# Mutating a minibinder against a Marinobacter peptidase M15A domain

The target was the Peptidase M15A C-terminal domain-containing protein from Marinobacter sp.

Target sequence: MIDWSDYPNFTEAEMRCKGFAKGLCSCGGQADMKPSFMMTLQRVRNAFGRPMVVNSGFRCPDYDKFLGGAGIHPKGRAADIRVSGENAYHLLGCAYAMDVWGIGLKQHGPWPGRFMHLDTMSGPKRPRIWSYT

Starting binder: DEEEEDDEDLDALLSQEILRQMQRIAAKFRARAEKQRRKLGLSEDEIELLLARLFHQMMPFLRRGEKLSDEEIRRYIREFFERYERERRQ

In silico complex, binder last:
């Protein structure tokens, strides 16, 4: 059970699976984030020093599959942050310093659509930085 | 201002090089921080915050794709700690 007051710059609402409101899953808007990930994300936010707009936090398995995801967001250890330009470089450094070793980059195309995926997954495929096509 | 390089520098090729350089920098930074830990009284949380600051300061080199030698990285880290110590005394 997450006590969201431990993560003052983030809310349960912004972490809820977006698929339910869109009719793309039946999870009821789950927000099953891992406390350890949320603490890391809060530390990243403190170091970054600017608002972090969350495009996507938790995804239930059905919604993640619909989007073609790799099963990372369903584990509650990932968030997609709307960011572009110089702030993207700054966020990258903060995240890596805080042991966020899964970093996916959408840093091409129109600036409003740019984001950075941050996750605390472990194992042989981390650390890793990649770009979405 | 409008160096489009910033946005294009995060493509797949550049992101792998940036990761490699960040790994080298982090390893050398943590080695020096460990030697200084008792003298400076640094917690792990403080070391992570300082590393984030170091990355912010070194990112211009990484964005340009500059390949710093081990000696250049160690020098930059030494100067970083010297500045940090001066600032904390004020």
């Amino acid at each position: 059970m997450i006590d969201w007051s431990d993560y003052p710059n983030f809310t349960e609402a912004e972490m809820r699976c977006k698929g339910f409101a869109k009719g793309l899953c039946s999870c009821g808007g789950q927000a099953d984030m891992k406390p350890s990930f949320m603490m890391t994300l809060q530390r990243v936010r403190n170091a970054f020093g600017r608002p972090m707009v969350v495009n996507s936090g938790f995804r239930c398995p059905d919604y993640d599959k619909f989007l073609g995801g790799a099963g990372i967001h369903p584990k509650g250890r990932a968030a997609d942050i709307r960011v572009s330009g110089e702030n993207a470089y700054h966020l990258l450094g903060c995240a890596y310093a805080m042991d966020v070793w899964g970093i996916g980059l959408k840093q091409h195309g129109p600036w409003p659509g740019r984001f950075m995926h941050l996750d605390t997954m472990s194992g042989p495929k981390r650390p890793r930085i990649w770009s979405y096509t | 201002d409008e160096e489009e390089e910033d946005d294009e520098d995060l493509d797949a090729l550049l992101s792998q090089e940036i990761l490699r350089q960040m790994q080298r920098i982090a390893a050398k930074f943590r080695a020096r921080a460990e030697k200084q830990r008792r003298k400076l009284g640094l917690s792990e949380d403080e070391i992570e915050l300082l590393l984030a600051r170091l990355f912010h300061q070194m990112m211009p080199f990484l964005r340009r794709g500059e390949k710093l030698s081990d000696e250049e990285i160690r020098r930059y880290i030494r100067e970083f700690f010297e500045r940090y110590e001066r600032e904390r005394r004020q």

All structures and effects described here came from computer prediction, and none was confirmed by experiment.

## Design 1: S15L

S15L was predicted to be advantageous. Ser15, in the binder's first helix, had only grazed the target's Leu105, Ile129 and Ser131, whereas leucine settled against them. A larger, nonpolar side chain probably covered this strand surface better, although the binder's Leu19 lost contact with the target's Arg128. This design became the parent, the basis for further mutations and comparisons.

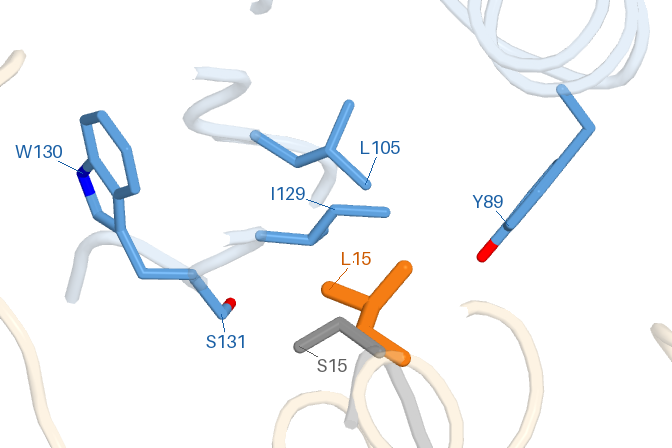
S15L beside the target's Leu105, Ile129 and Ser131, with the old side chain gray, the new one orange and target residues blue. Here and below, any dashes link polar atoms that lie close in one sampled model; the text follows the consensus of the predictions, so the two can differ.

## Design 2: R30M and R63W

Together, R30M and R63W had a strongly negative predicted effect. Methionine gave up the faint contact of the binder's Arg30 with the target's Ala97 and Asp99. In the second helix, Arg63 had formed a salt bridge with the target's Glu86 and leaned on Tyr89. Tryptophan touched both but could not pair charges, and the binder moved. The lost bridge may have mattered, though neither mutation was isolated.

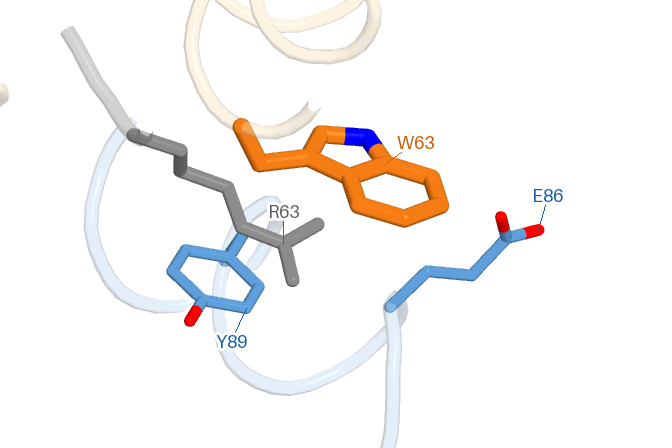
R63W with the target's Glu86 and Tyr89.

## Design 3: E4I and F55H

Predicted affinity was far lower with E4I and F55H, and the binder could not be placed reliably. Its Glu4, in the N-terminal loop, had no lasting partner, but Phe55 had rested against Gly93, Tyr96 and Ala97 on a target helix. Putting polar histidine on that nonpolar surface was the likelier cause.

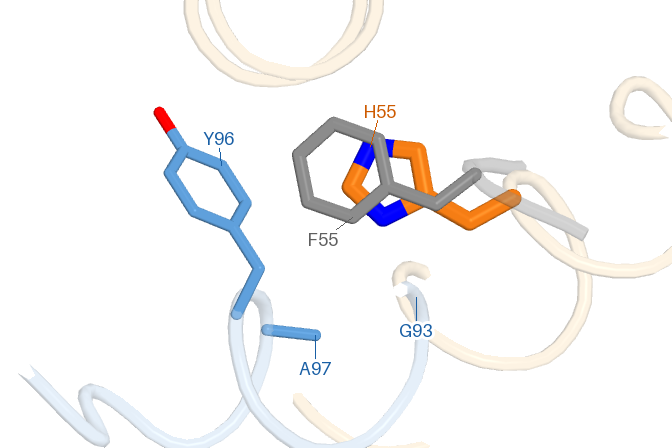
F55H with the target's Gly93, Tyr96 and Ala97.

## Design 4: E5K and A52Y

E5K with A52Y was predicted to be severely damaging, leaving no trustworthy binding arrangement. The binder's Glu5 had made no consistent contact, while Ala52 had sat against the target's Cys94. Tyrosine may have been too bulky where the helices met, though the accompanying charge reversal could have contributed.

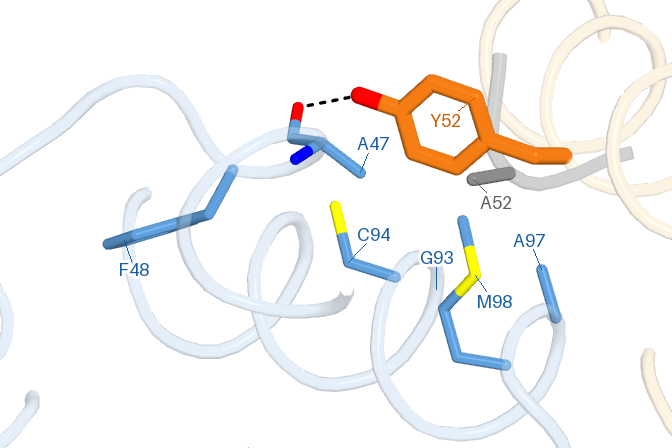
A52Y near the target's Gly93, Cys94, Ala97 and Met98.

## Design 5: E4Q and Q16I

The predicted effect of E4Q and Q16I was negative. Binder position 4 stayed unengaged. Gln16 had hydrogen-bonded to the backbone of the target's Ile129, which an isoleucine side chain cannot do. That loss plausibly outweighed a new contact between the binder's Leu10 and the target's Gln107 as the binder repositioned.

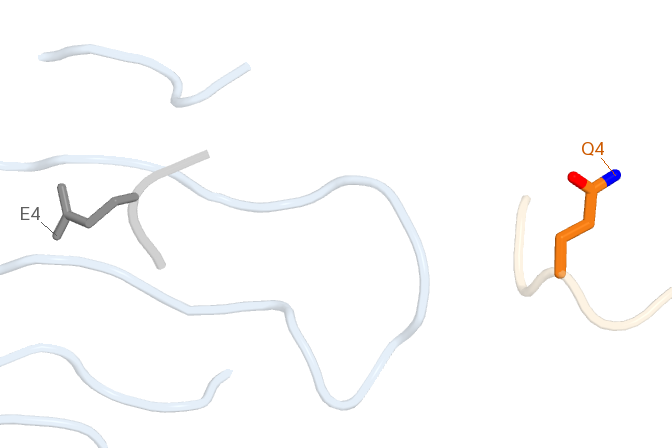
E4Q, with the old binder overlaid on the new pose and no target residue near enough to draw.

## Design 6: A52R

A52R alone sharply lowered predicted affinity, and no dependable complex emerged. A long, charged side chain had replaced the methyl group facing the target's Cys94. As with tyrosine, the simplest inference was a lack of room.

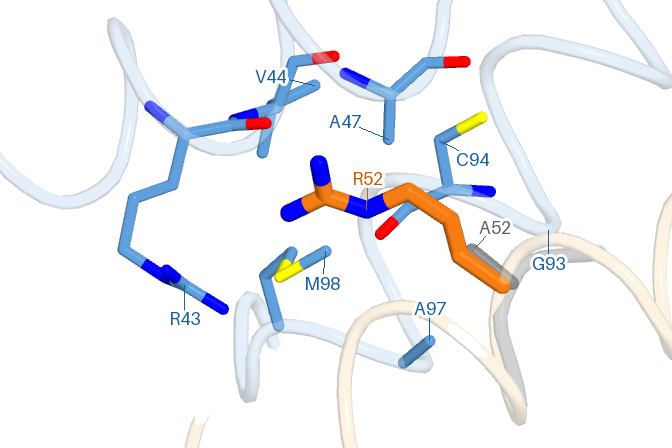
A52R overlaid on the parent's pose, near the target's Ala47, Cys94 and Met98.

## Design 7: L51Y

L51Y was predicted to be highly damaging. Like leucine, tyrosine lay against the target's Ala97. The binder's His56 gained a hydrogen bond to the target's His90, and its Glu48 no longer sat near the like-charged Asp99, while its Leu49 lost the target's Met98. These mixed changes did not explain so large a drop.

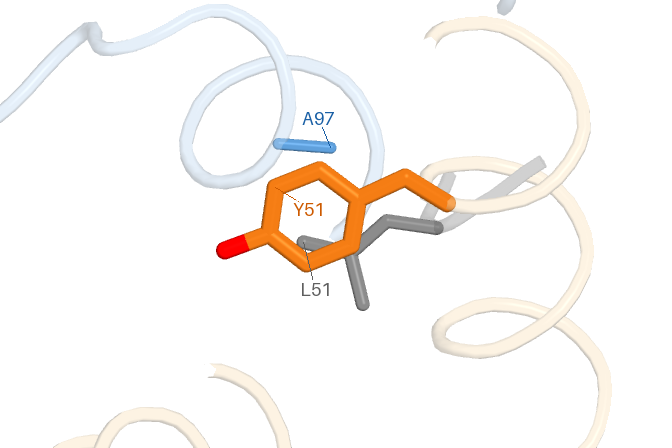
L51Y beside the target's Ala97.

## Design 8: L15E and A52S

L15E and A52S gave a much lower predicted affinity and no reliable placement. Glutamate brought charge to the spot where leucine had covered the target's Leu105, Ile129 and Ser131, and serine added a hydroxyl facing its Cys94. Either could have made burial costly. Serine is small, so any harm from it would suggest that polarity mattered at position 52 as well as size.

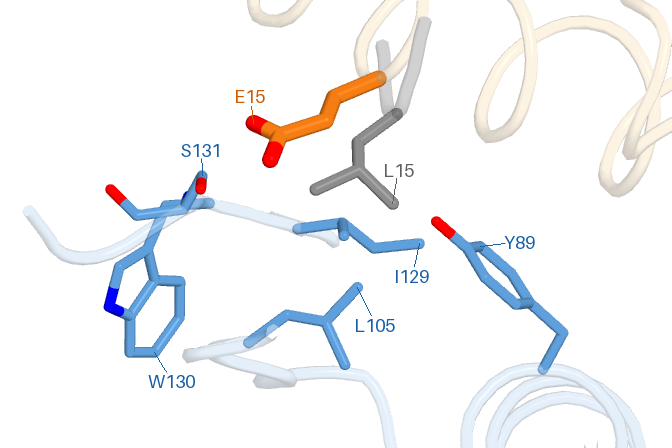
L15E overlaid on the parent's pose, near the target's Leu105, Ile129 and Ser131.

## Design 9: R63H

On its own, R63H had a large negative predicted effect, and the binder's position became uncertain. Histidine is shorter than arginine and mostly neutral, so it probably could not both pair with the target's Glu86 and lie along Tyr89.

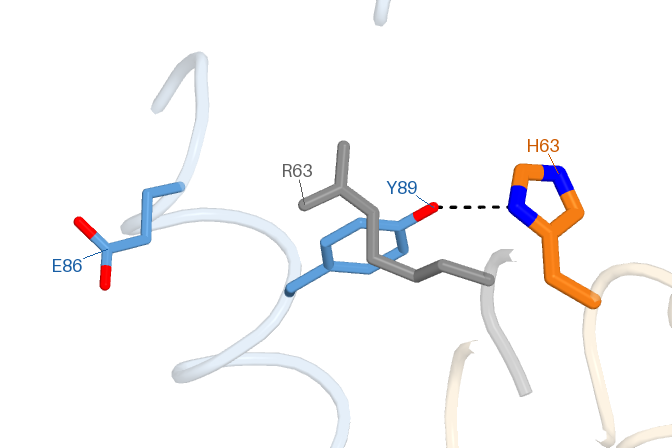
R63H with the target's Glu86 and Tyr89.

## Design 10: D1E and R30S

Predicted affinity fell steeply with D1E and R30S. Binder position 1 remained free, and serine lost Arg30's light touch on the target's Ala97 and Asp99. As the binder shifted, its Asp6 approached the target's like-charged Glu86, its Asp7 formed a salt bridge with Arg114, and its Leu10 reached Leu105. Both designs lacking Arg30 fared badly, but each had another mutation, and the cause remained unclear.

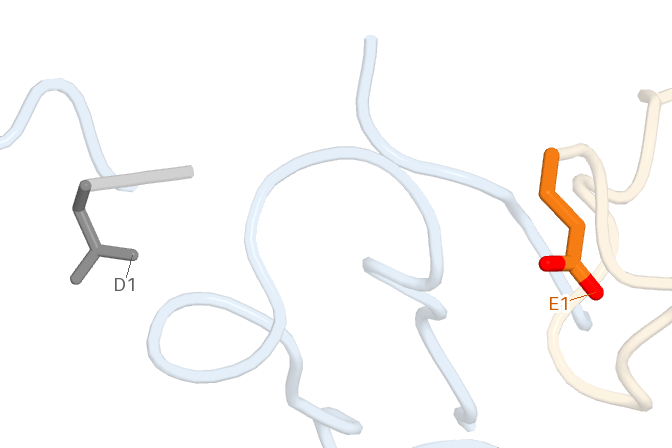
D1E, with the old binder overlaid on the new pose and no target residue within drawing range.

## Design 11: D7H and R63M

The pairing of D7H and R63M was predicted to be very damaging and yielded no credible complex. The binder's Asp7 had lacked a stable partner in the parent. Methionine kept some of Arg63's length but offered the target's Glu86 no charge, consistent with the other replacements there.

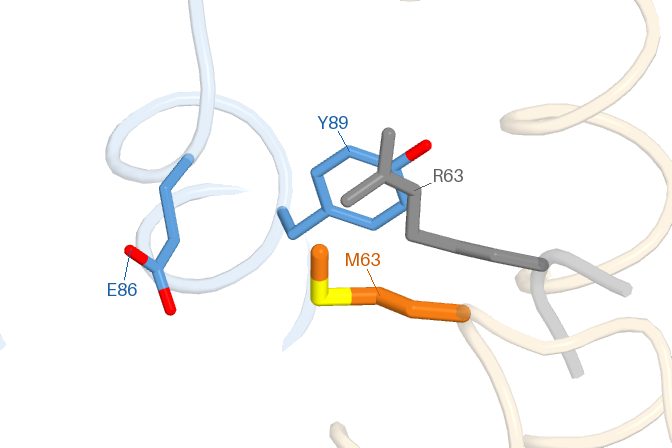
R63M with the target's Glu86 and Tyr89.

## Design 12: I18Y

I18Y was predicted to be tolerated, with essentially no change. Tyrosine kept isoleucine's contact with the target's Tyr89 and added Leu92. In the adjusted pose, the binder's Arg30 hydrogen-bonded to the backbone of the target's Ala97 and its Met59 reached Glu86 and His90, but its Leu49 left Met98. Gains and losses may have cancelled, and the parent was retained.

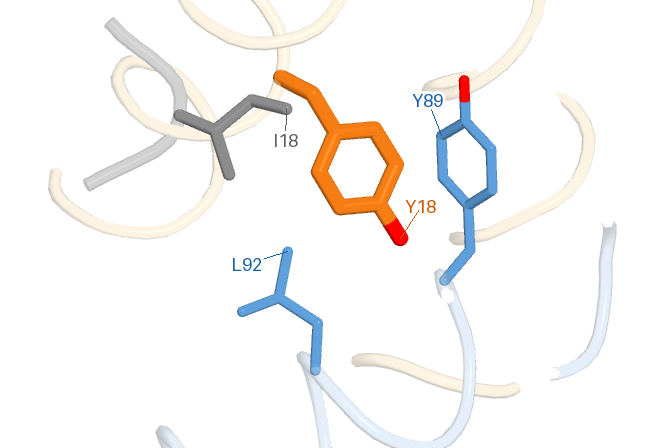
I18Y with the target's Tyr89 and Leu92.

## Design 13: E48K and L49M

The predicted effect of E48K and L49M was positive. The binder's Glu48 had paired with the target's Arg43 but lay close to negatively charged Asp99. Lysine traded that arrangement for a salt bridge with Asp99 and still touched Met98. Methionine preserved Leu49's contacts with the target's Ala47 and Met98 and extended to Asn46, while the binder moved somewhat. Better charge matching and wider packing could both have helped. This became the parent.

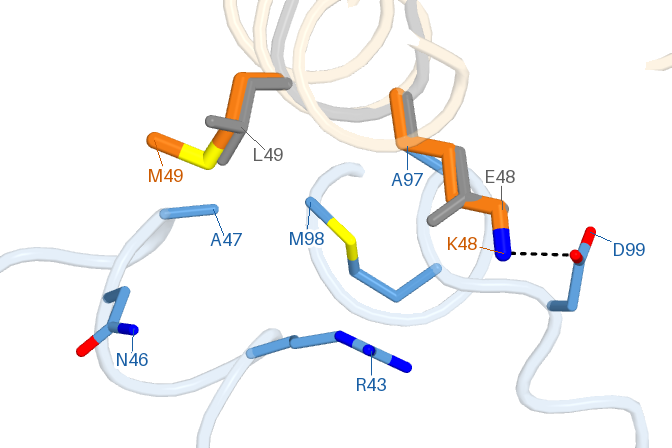
E48K and L49M among the target's Arg43, Asn46, Ala47, Met98 and Asp99.

## Design 14: K48F and F55Q

With K48F and F55Q, predicted affinity was far lower. The binder docked differently: position 48 abandoned the target's Met98 and Asp99 for Ala88, Tyr89 and Gln107. Glutamine merely brushed the target's Leu92, Gly93 and Tyr96, where Phe55 had fitted against that helix. Losing the salt bridge, the nonpolar ring or both probably dislodged the binder.

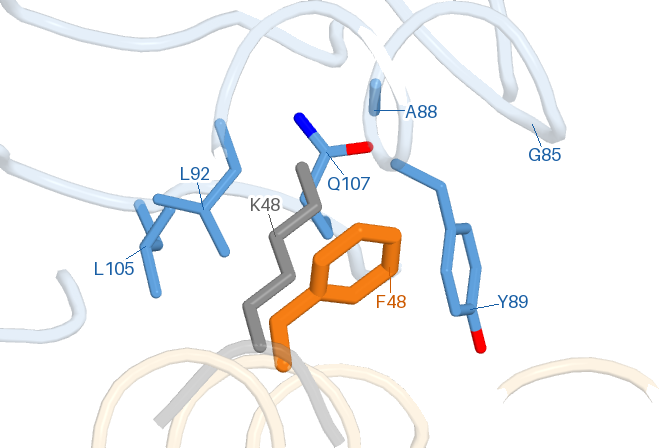
K48F, with the old binder overlaid on the new pose, near the target's Ala88, Tyr89 and Gln107.

## Design 15: E8G and D45L

E8G with D45L was predicted to be advantageous. Leucine exchanged Asp45's salt bridge with the target's Arg43 for packing against Arg43 and Met98. Glycine dropped Glu8's contact with the target's Thr133 and only skimmed Gln107 and Arg114, but its flexibility may have let the loop settle. The binder's Asp7 now met the target's Trp111, and its Asp9 touched His108 and formed a salt bridge with Arg114, although its Leu15 lost Ile129. The pair, whose contributions could not be separated, was carried forward.

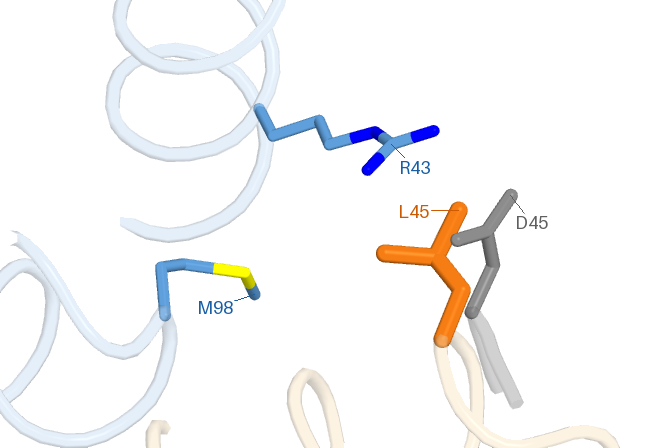
D45L beside the target's Arg43 and Met98.

## Design 16: E82A

E82A was predicted to be tolerated, leaving affinity about level. Neither side chain engaged the target from the binder's third helix. The binder's Asp7 lost the target's Trp111 without evident cost, and the parent was kept.

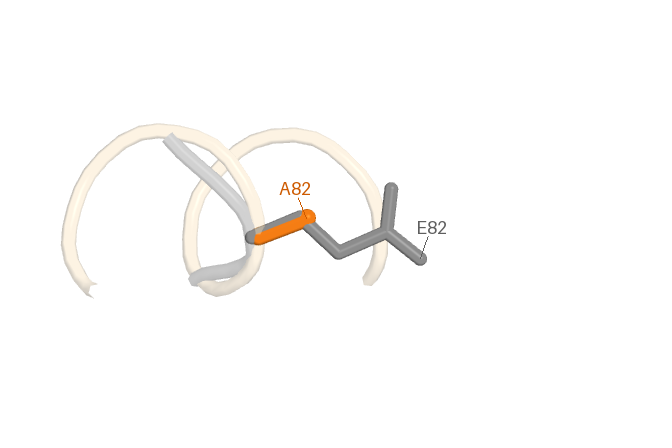
E82A, with no target residue close enough to show.

## What the predictions favored

Design 15 was the best overall, carrying E8G, S15L, D45L, E48K and L49M. Its interface was modelled confidently, and its predicted affinity was far higher than the starting binder's.

Final binder: DEEEEDDGDLDALLLQEILRQMQRIAAKFRARAEKQRRKLGLSELEIKMLLARLFHQMMPFLRRGEKLSDEEIRRYIREFFERYERERRQ

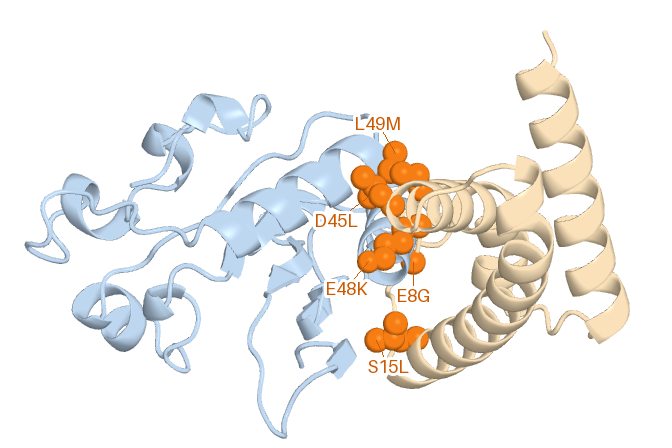
The final complex, with the target pale blue, the binder pale orange and side chains differing from the start as orange spheres.

The predictions favored a largely nonpolar face against the target helix running from Glu86 to Met98. The binder's second helix supplied Leu51 at Ala97, small Ala52 at Cys94, and aromatic Phe55 across Gly93, Tyr96 and Ala97, with His56 hydrogen-bonding to His90 and Met59 on Tyr89. From the first helix, Ile18, Leu19 and Met22 covered the target's Tyr89, Leu92 and Tyr96.

Around this core, the predictions favored leucine at binder position 15 against the target's strands and, as paired changes, Lys48 with Met49 near the target's Asp99 and Met98, and Leu45 with Gly8. The binder's Asp9 and Leu10 held the target's loop around Gln107 and Arg114. Arginine remained preferred at binder position 63, although the final model showed only its contact with Tyr89.

The predictions argued against bulk at binder position 52, tyrosine at 51 and replacing Arg63. Less certainly, since the evidence came from paired mutations, they also discouraged polar residues at 55, charge at 15, and removing Gln16 or Arg30.